# An antibody Fv against a PepSY domain-containing protein

An arginine sits on a strand of this target, between a valine and a leucine, with a tryptophan nearby and a glutamate-rich helix alongside. The target is a PepSY domain-containing protein from Alphaproteobacteria, and the binder is an antibody Fv.

Target sequence: MRNVLIAAAALGLLATPTMVQAQDPVTEEQAISIAERHGMVRLKDVDREDYGWEVEGWTADGREIEVEINHDGTVREIDIDDD

Starting design: VH: QVQLVQSGAEVKKPGSSVKVSCKASGGDFKYYSYGWVRQAPGQGLEWVGSVFAIINSPNYARKFQGRVTITADKSSNIAYMELTSLRFEDTAVYYCAREGDDDEDKKKFSPGLYMDVWGQGTTVTVSS VL: QSALTQPPSASGSPGQSVTISCTGTYNDFDDYYYVSWYQQHAGKVPKLMIFEDTNRASGVPDRFSGSKSGNTASLTVSGLQAEDEADYYCSSDDLAQKTDVFGGGTKLTVL

Folding the sequences together gives this model.
């Protein structure tokens, strides 16, 4: 079983208080859904990252795929291996 | 260790619906798929469908498309299979099964789909 | 994936080897189709024996082995014992369609 630790973002001790929050960061469930929309048919691993989420899995033809997803839900990178 | 406990036996009339539950304990429910397999009296195993729990994404055998709904509730760790428009030939034992874990330490999923943990089965009898 | 064909029965005497076949209807067993084998004693729930074509599930004796070549998968039970008397089902995992299918089952009798 993957150990996925989701840490809530904490505001910095010295940060200015006037930032406007536009929307909530993408959840693990949402990140996996985004990866499926980009060709993943089976999940291998999902990791929380500073930028958002790294989702690994397999494509329909059995190749490994990695989808990096930013906190705002945009795709940072997609890498599909030839094995 | 993961255990799957299913709801009790059901007696239903033709044309009605049944919803069978499958509660998972002792594991990390949301990272698995949960399959449903039925076995009519004296017959073999028949795959009905499955659901990938974390995104509640189902897949159904073509035979059951339009009559079956398979869902997962991550908050309660329960998978459900609902079968509608019941017929006499739907009389069977309905099993749920957890699909695949290839590494306890890493909890990484295998690319293959296999059912390593089975529930005790739920007998559904359709009779008039 | 339409159907997997298994012989309806097989038999052997204690100590012998028995092989149960599982044949797809066309090129079902390419690189992304995985075959599993399940054992079911009368009145009991099924038990996973072999996954991903050749891997034994935890606690399964090494006298059970799986193989796949072309469009046929095989389960071999060597050193046959009385407790091996059961129904055996193959299944095929279709990674692309995210579906599964079972063979019709083989009743193994130990003579």
């Amino acid at each position: 079983m993957r150990n996925v630790l989701i840490a809530a973002a904490a505001l910095g001790l010295l940060a200015t208080p006037t930032m406007v929050q536009a929307q909530d960061p993408v959840t693990e469930e949402q990140a996996i859904s985004i990866a499926e929309r980009h060709g993943m048919v089976r999940l291998k691993d999902v990791d929380r990252e500073d930028y958002g989420w790294e989702v690994e899995g397999w494509t329909a033809d059995g190749r490994e795929i990695e989808v990096e997803i930013n906190h705002d839900g945009t795709v940072r990178e997609i890498d599909i291996d030839d094995d | 260790q993961v255990q799957l406990v299913q709801s009790g036996a059901e007696v239903k009339k033709p044309g009605s619906s049944v919803k069978v539950s499958c509660k998972a304990s002792g594991g990390d429910f949301k990272y698995y798929s949960y399959g449903w397999v039925r076995q009519a009296p004296g017959q073999g195993l028949e795959w009905v469908g499955s659901v990938f729990a974390i995104i509640n994404s189902p897949n159904y055998a073509r035979k059951f498309q339009g009559r079956v709904t398979i869902t997962a509730d991550k908050s309660s760790n329960i998978a459900y299979m609902e079968l509608t428009s019941l017929r006499f030939e739907d009389t069977a034992v309905y099993y749920c099964a957890r699909e695949g874990d290839d590494d306890e330490d890493k909890k990484k999923f295998s690319p293959g789909l296999y059912m390593d943990v089975w529930g005790q089965g739920t007998t559904v009898t359709v009779s008039s | 994936q339409s159907a997997l064909t298994q012989p309806p029965s097989a038999s052997g005497s204690p100590g012998q080897s028995v092989t149960i076949s599982c044949t797809g209807t066309y090129n079902d067993f390419d690189d992304y189709y995985y075959v599993s084998w399940y054992q079911q004693h009368a009145g009991k729930v099924p038990k996973l024996m072999i996954f991903e074509d050749t891997n034994r599930a935890s606690g399964v004796p090494d006298r059970f082995s799986g193989s796949k070549s072309g469009n046929t998968a095989s389960l071999t039970v060597s050193g046959l014992q009385a407790e091996d008397e059961a129904d055996y089902y193959c299944s095929s995992d279709d990674l692309a369609q995210k579906t599964d299918v079972f063979g019709g089952g083989t009743k193994l009798t130990v003579l």

All structures and binding outcomes here are computed, not measured. Binder residues are labelled heavy or light and numbered sequentially along each chain; all other residues are the target's. Each step mutates the best design so far, called the template.

## Step 1: light D31→K

Light D31, in CDR-L1, has no stable contact with the target. If the binder takes on D31→K, its engagement will likely be impaired. The variant has no reliable pose, and contacts do not explain the cost of this charge reversal. The starting design remains the template.

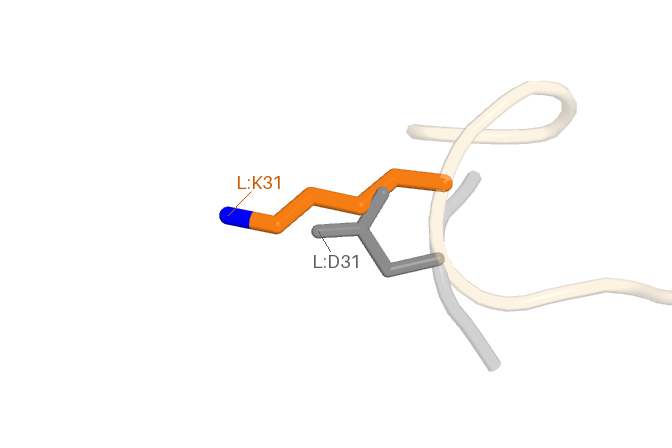
Light D31→K overlaid on the earlier pose, with the old side chain gray and the new one orange; target residues, blue in these close-ups, are too distant to appear. These views use one predicted model apiece and draw its polar contacts as dashes; the text counts only contacts that most of the models share.

## Step 2: light Y32→F

Light Y32, also in CDR-L1, rests against target D61. The Y32→F variant is predicted to bind more weakly than the template and is dropped. Its placement is uncertain. Phenylalanine keeps the ring but lacks the hydroxyl, which may suit the acidic surroundings.

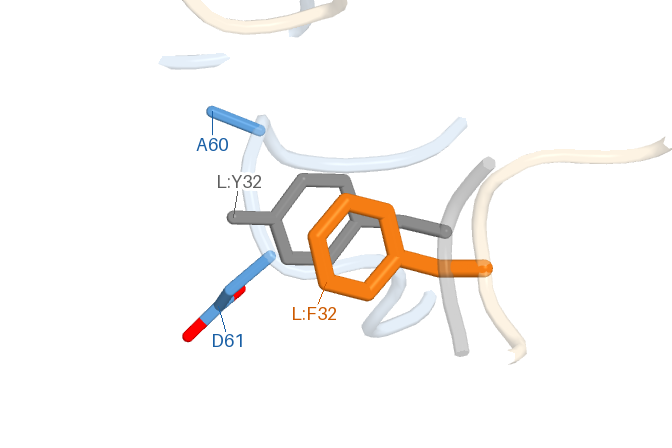
Light Y32→F overlaid on the earlier pose, beside target A60 and D61.

## Step 3: heavy G112→N

Heavy G112, in CDR-H3, only grazes target R42. Compared with the template, the binder carrying G112→N shows a predicted loss of affinity and is set aside. No dependable pose emerges, so there are no contacts to explain why the small polar amide fares poorly.

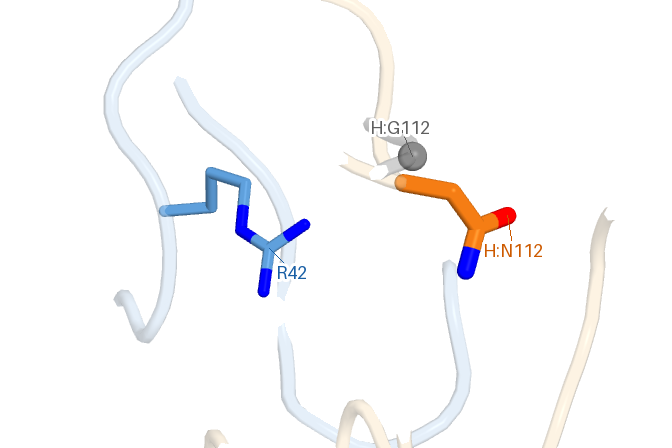
Heavy G112→N near target R42.

## Step 4: light L95→Q

Light L95, in CDR-L3, lies against target V41 and R42. Put simply, L95→Q is expected to make the binder stick far less tightly, so leucine stays. The complex cannot be modelled with confidence. A polar amide probably replaces leucine poorly against valine and the hydrocarbon stem of arginine.

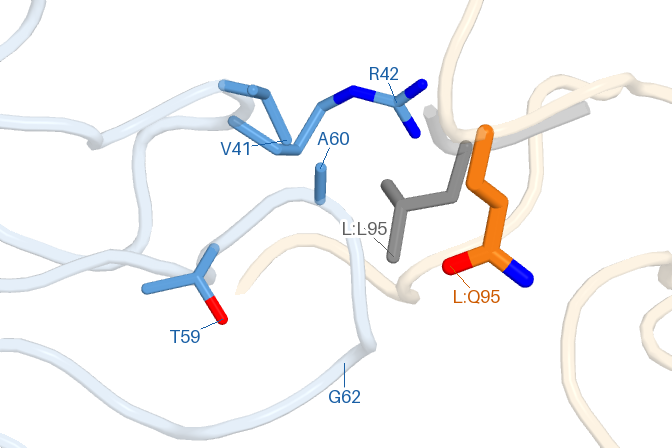
Light L95→Q overlaid on the earlier pose, near target V41, R42 and A60.

## Step 5: heavy G112→Y

This step returns to the CDR-H3 glycine at the edge of target R42. With G112→Y, engagement will likely be enhanced, and the variant becomes the template.

The tyrosine itself hardly meets R42. Elsewhere, heavy K108 settles against target W58, while heavy F109 leaves L43 and light A96 leaves A60. The benefit may be indirect, with the ring favoring a loop arrangement that glycine and asparagine do not.

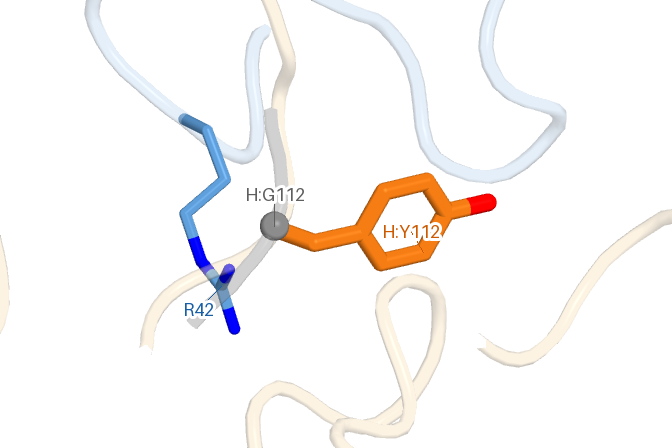
Heavy G112→Y near target R42.

## Step 6: heavy P111→N

Heavy P111, in CDR-H3, makes a backbone hydrogen bond to target R42 and nestles against R42 and W58. The P111→N variant's computed binding is weaker than the template's, so proline is retained.

Asparagine hydrogen-bonds to the backbone of target L43 but gives up proline's contacts. Heavy K108 also loses W58 and light L95 loses V41, though light Y32 picks up D61. Proline's rigid ring probably both supplies nonpolar surface and holds the loop in shape.

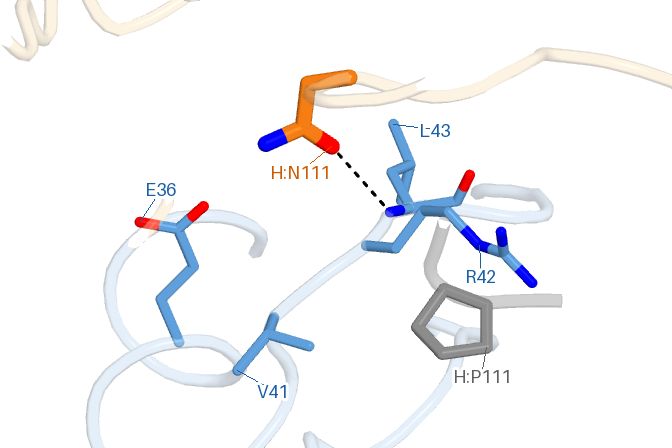
Heavy P111→N with the old binder overlaid on the new pose, near target V41, R42 and L43.

## Step 7: light L95→I

Light L95 still sits against target V41 and R42. Relative to the template, L95→I brings a large predicted loss of affinity and is discarded. No trustworthy pose is found. Isoleucine is as hydrophobic as leucine but branches closer to the backbone, so shape seems to matter here as well as polarity.

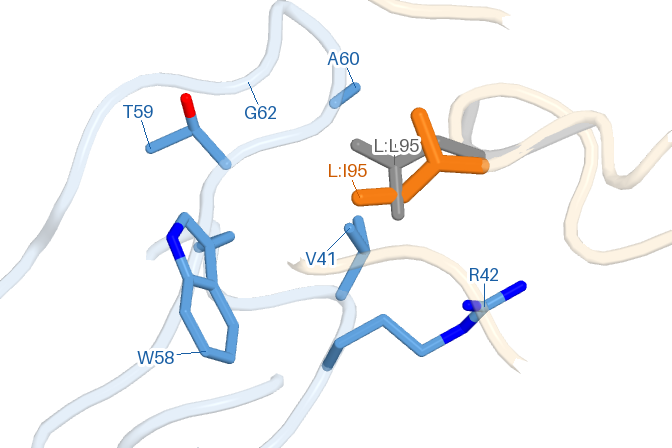
Light L95→I near target V41, R42 and A60.

## Step 8: heavy I54→Y and heavy F109→Y

Heavy I54, in CDR-H2, lies along the target helix at E28, E29 and I32, while heavy F109, in CDR-H3, just brushes W58. Together, I54→Y and F109→Y are predicted to make the binder stick much less tightly, and neither is kept. The pose is unresolved. A tyrosine might crowd the helix, but the two mutations' effects cannot be separated.

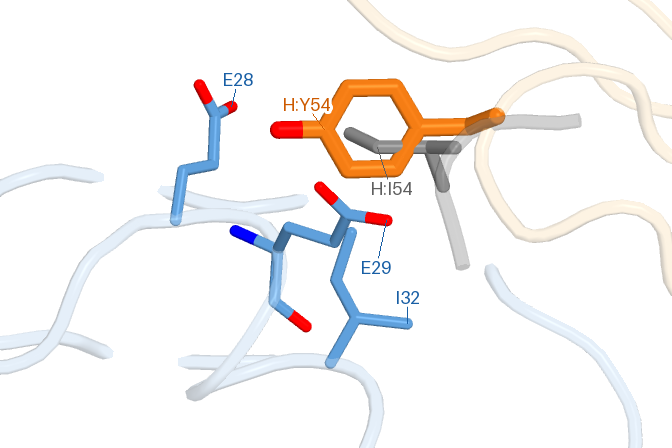
Heavy I54→Y beside target E28, E29 and I32.

## Step 9: heavy F52→W

Heavy F52, in CDR-H2, leans on target L43. If the binder takes on F52→W, engagement will likely be severely impaired, so the template stands.

Tryptophan reaches across target M40, V41, R42 and L43. However, heavy I54 loses E28, heavy I55 trades E29 for S33, and heavy K108 comes away from W58. The larger ring appears to displace its neighbours, a reminder that touching more of the target need not mean fitting it better.

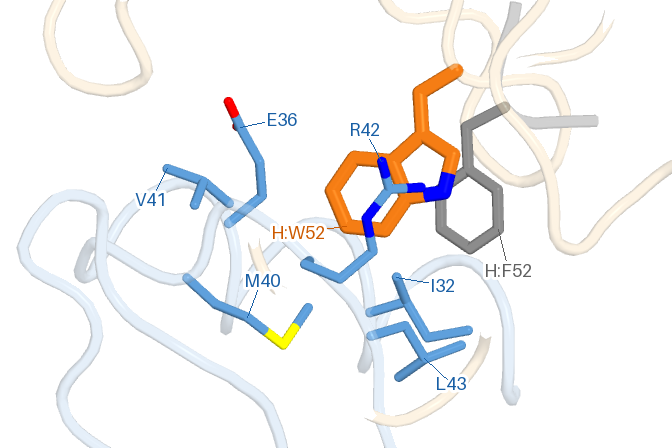
Heavy F52→W beside target M40, V41, R42 and L43.

## Step 10: heavy P111→Y

Heavy P111 contacts target R42 and W58, with its backbone bonded to R42. The P111→Y variant is predicted to bind far more weakly than the template and is not kept. It cannot be placed reliably. Tyrosine offers ample packing surface, so what is missing may be proline's compactness and backbone restraint.

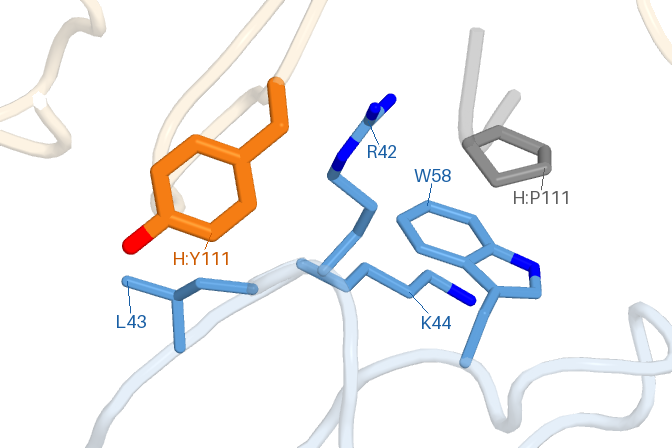
Heavy P111→Y overlaid on the earlier pose, near target R42, L43 and W58.

## Step 11: heavy Y31→F and heavy P111→D

Heavy Y31, in CDR-H1, rests on target E28 and hydrogen-bonds to it, while heavy P111 lies against R42 and W58. Compared with the template, the binder carrying Y31→F and P111→D shows a steep predicted drop in affinity, and both are dropped.

No credible pose results. Phenylalanine lacks a hydroxyl to offer E28, and aspartate lacks proline's ring, although its charge could in principle pair with R42. Either mutation, or both, could be responsible.

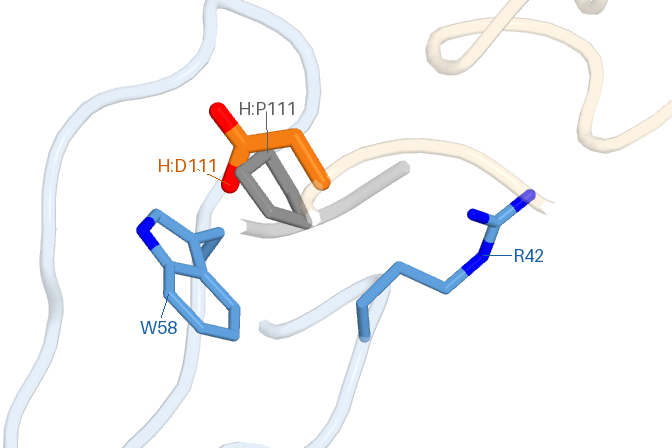
Heavy P111→D overlaid on the earlier pose, near target R42 and W58.

## Step 12: heavy I55→Y

Heavy I55, in CDR-H2, fits against target E29, I32 and E36. In short, I55→Y is expected to loosen the binder's hold greatly, so isoleucine stays. The model settles on no clear pose. A long aromatic side chain may be too bulky for a position so close to the helix.

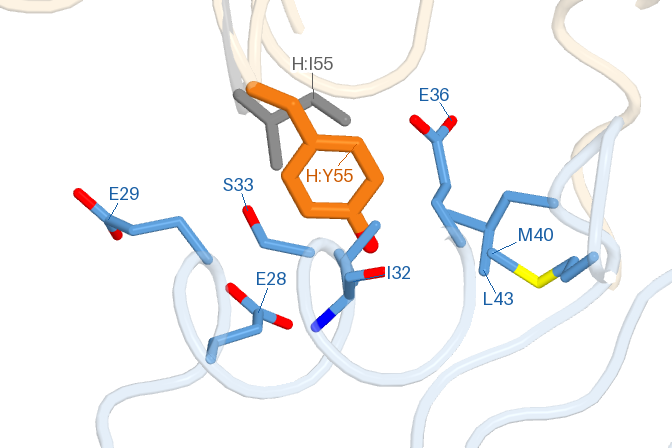
Heavy I55→Y near target E29, I32, S33 and E36.

## Step 13: heavy S57→R and light D93→E

Heavy S57, in CDR-H2, scarcely reaches target E36, and light D93, in CDR-L3, forms a salt bridge with R42. With S57→R and D93→E, engagement will likely be enhanced, and both enter the template.

Heavy R57 forms a salt bridge with E36, while light K98 loses its own bridge to that glutamate. Light E93 keeps the pairing with R42. Both new side chains are longer and may reach their oppositely charged partners more easily, but neither can be credited alone.

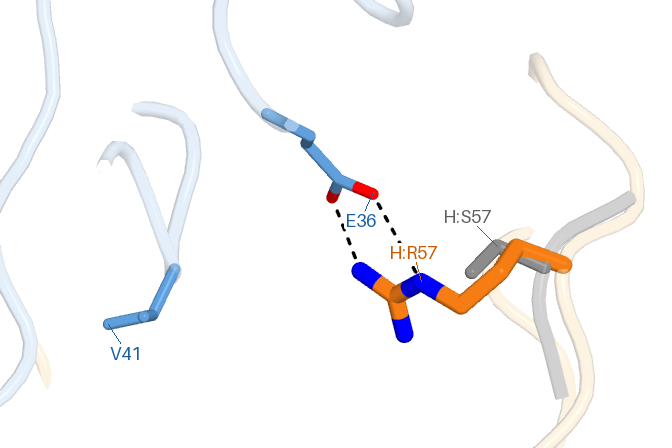
Heavy S57→R near target E36 and V41.

## Step 14: light L95→I

In the updated template, light L95 touches target V41, R42 and A60. The L95→I variant's predicted binding is weaker than the template's, and leucine is retained. Isoleucine holds on to V41 alone, while light Y32 gains D61. The loss is milder than in step 7, but again suggests that leucine's shape spans this patch better.

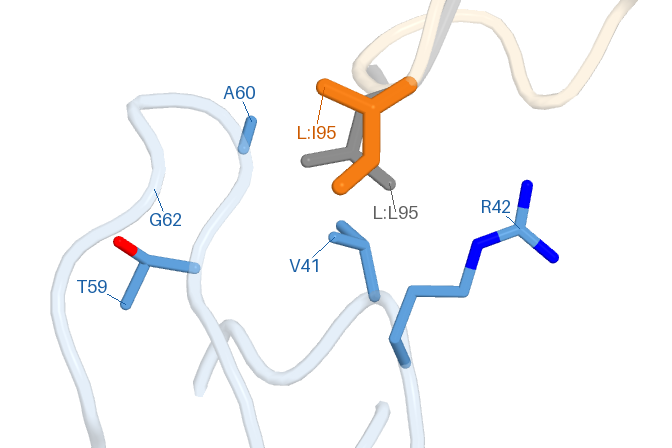
Light L95→I beside target V41, R42 and A60.

## Step 15: light K98→R

Light K98, in CDR-L3, now only rests against target V41. Compared with the template, the binder carrying K98→R shows a large predicted gain in affinity, and the mutation is kept.

Arginine preserves the V41 contact, restores a salt bridge with target E36, and hydrogen-bonds to the backbone of M40 and V41. Lysine has the same charge, but arginine's broad guanidinium group can donate hydrogen bonds in several directions, probably letting it engage side chain and backbone together.

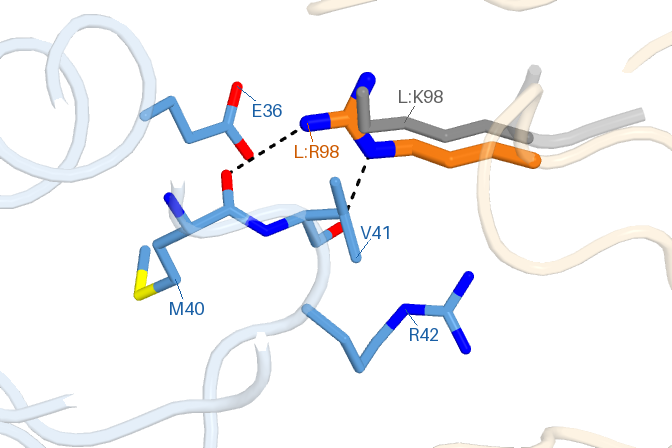
Light K98→R beside target E36, M40 and V41.

## The resulting design

The best design carries heavy S57→R and G112→Y with light D93→E and K98→R. It has a confidently modelled interface and is predicted to bind far better than the starting design.

Final design: VH: QVQLVQSGAEVKKPGSSVKVSCKASGGDFKYYSYGWVRQAPGQGLEWVGSVFAIINRPNYARKFQGRVTITADKSSNIAYMELTSLRFEDTAVYYCAREGDDDEDKKKFSPYLYMDVWGQGTTVTVSS VL: QSALTQPPSASGSPGQSVTISCTGTYNDFDDYYYVSWYQQHAGKVPKLMIFEDTNRASGVPDRFSGSKSGNTASLTVSGLQAEDEADYYCSSEDLAQRTDVFGGGTKLTVL

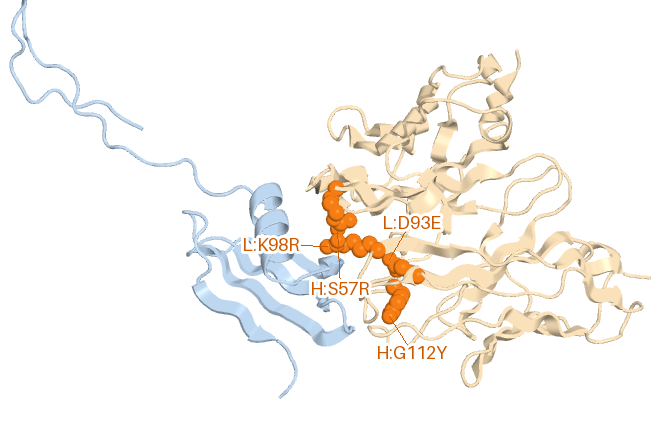
The final complex, with the target pale blue, the binder pale orange, and side chains that differ from the start as orange spheres.

## What this target wants from a binder

Around target R42, the predictions favor an acid at light 93 surrounded by well-fitted nonpolar side chains: light L95, heavy P111 and heavy L113. Heavy F52 covers neighbouring L43, and heavy K108 lies on W58. Tyrosine is favored at heavy 112, apparently indirectly.

Along the helix, the predictions favor isoleucines at heavy 54 and 55 against target I32, with positive charges facing the glutamates. Heavy K30 and the hydrogen-bonding heavy Y31 meet E28, framework heavy K74 meets E29, and heavy R57 and light R98 share E36. The clearest gain from a single mutation comes from light R98, which also reaches the target backbone.

The predictions argue against larger aromatics at heavy 52 and 55, asparagine at heavy 112, and the replacements tried for heavy P111, light D31, light Y32 and light L95. Even a conservative-looking swap, such as leucine to isoleucine, is expected to weaken binding at this site.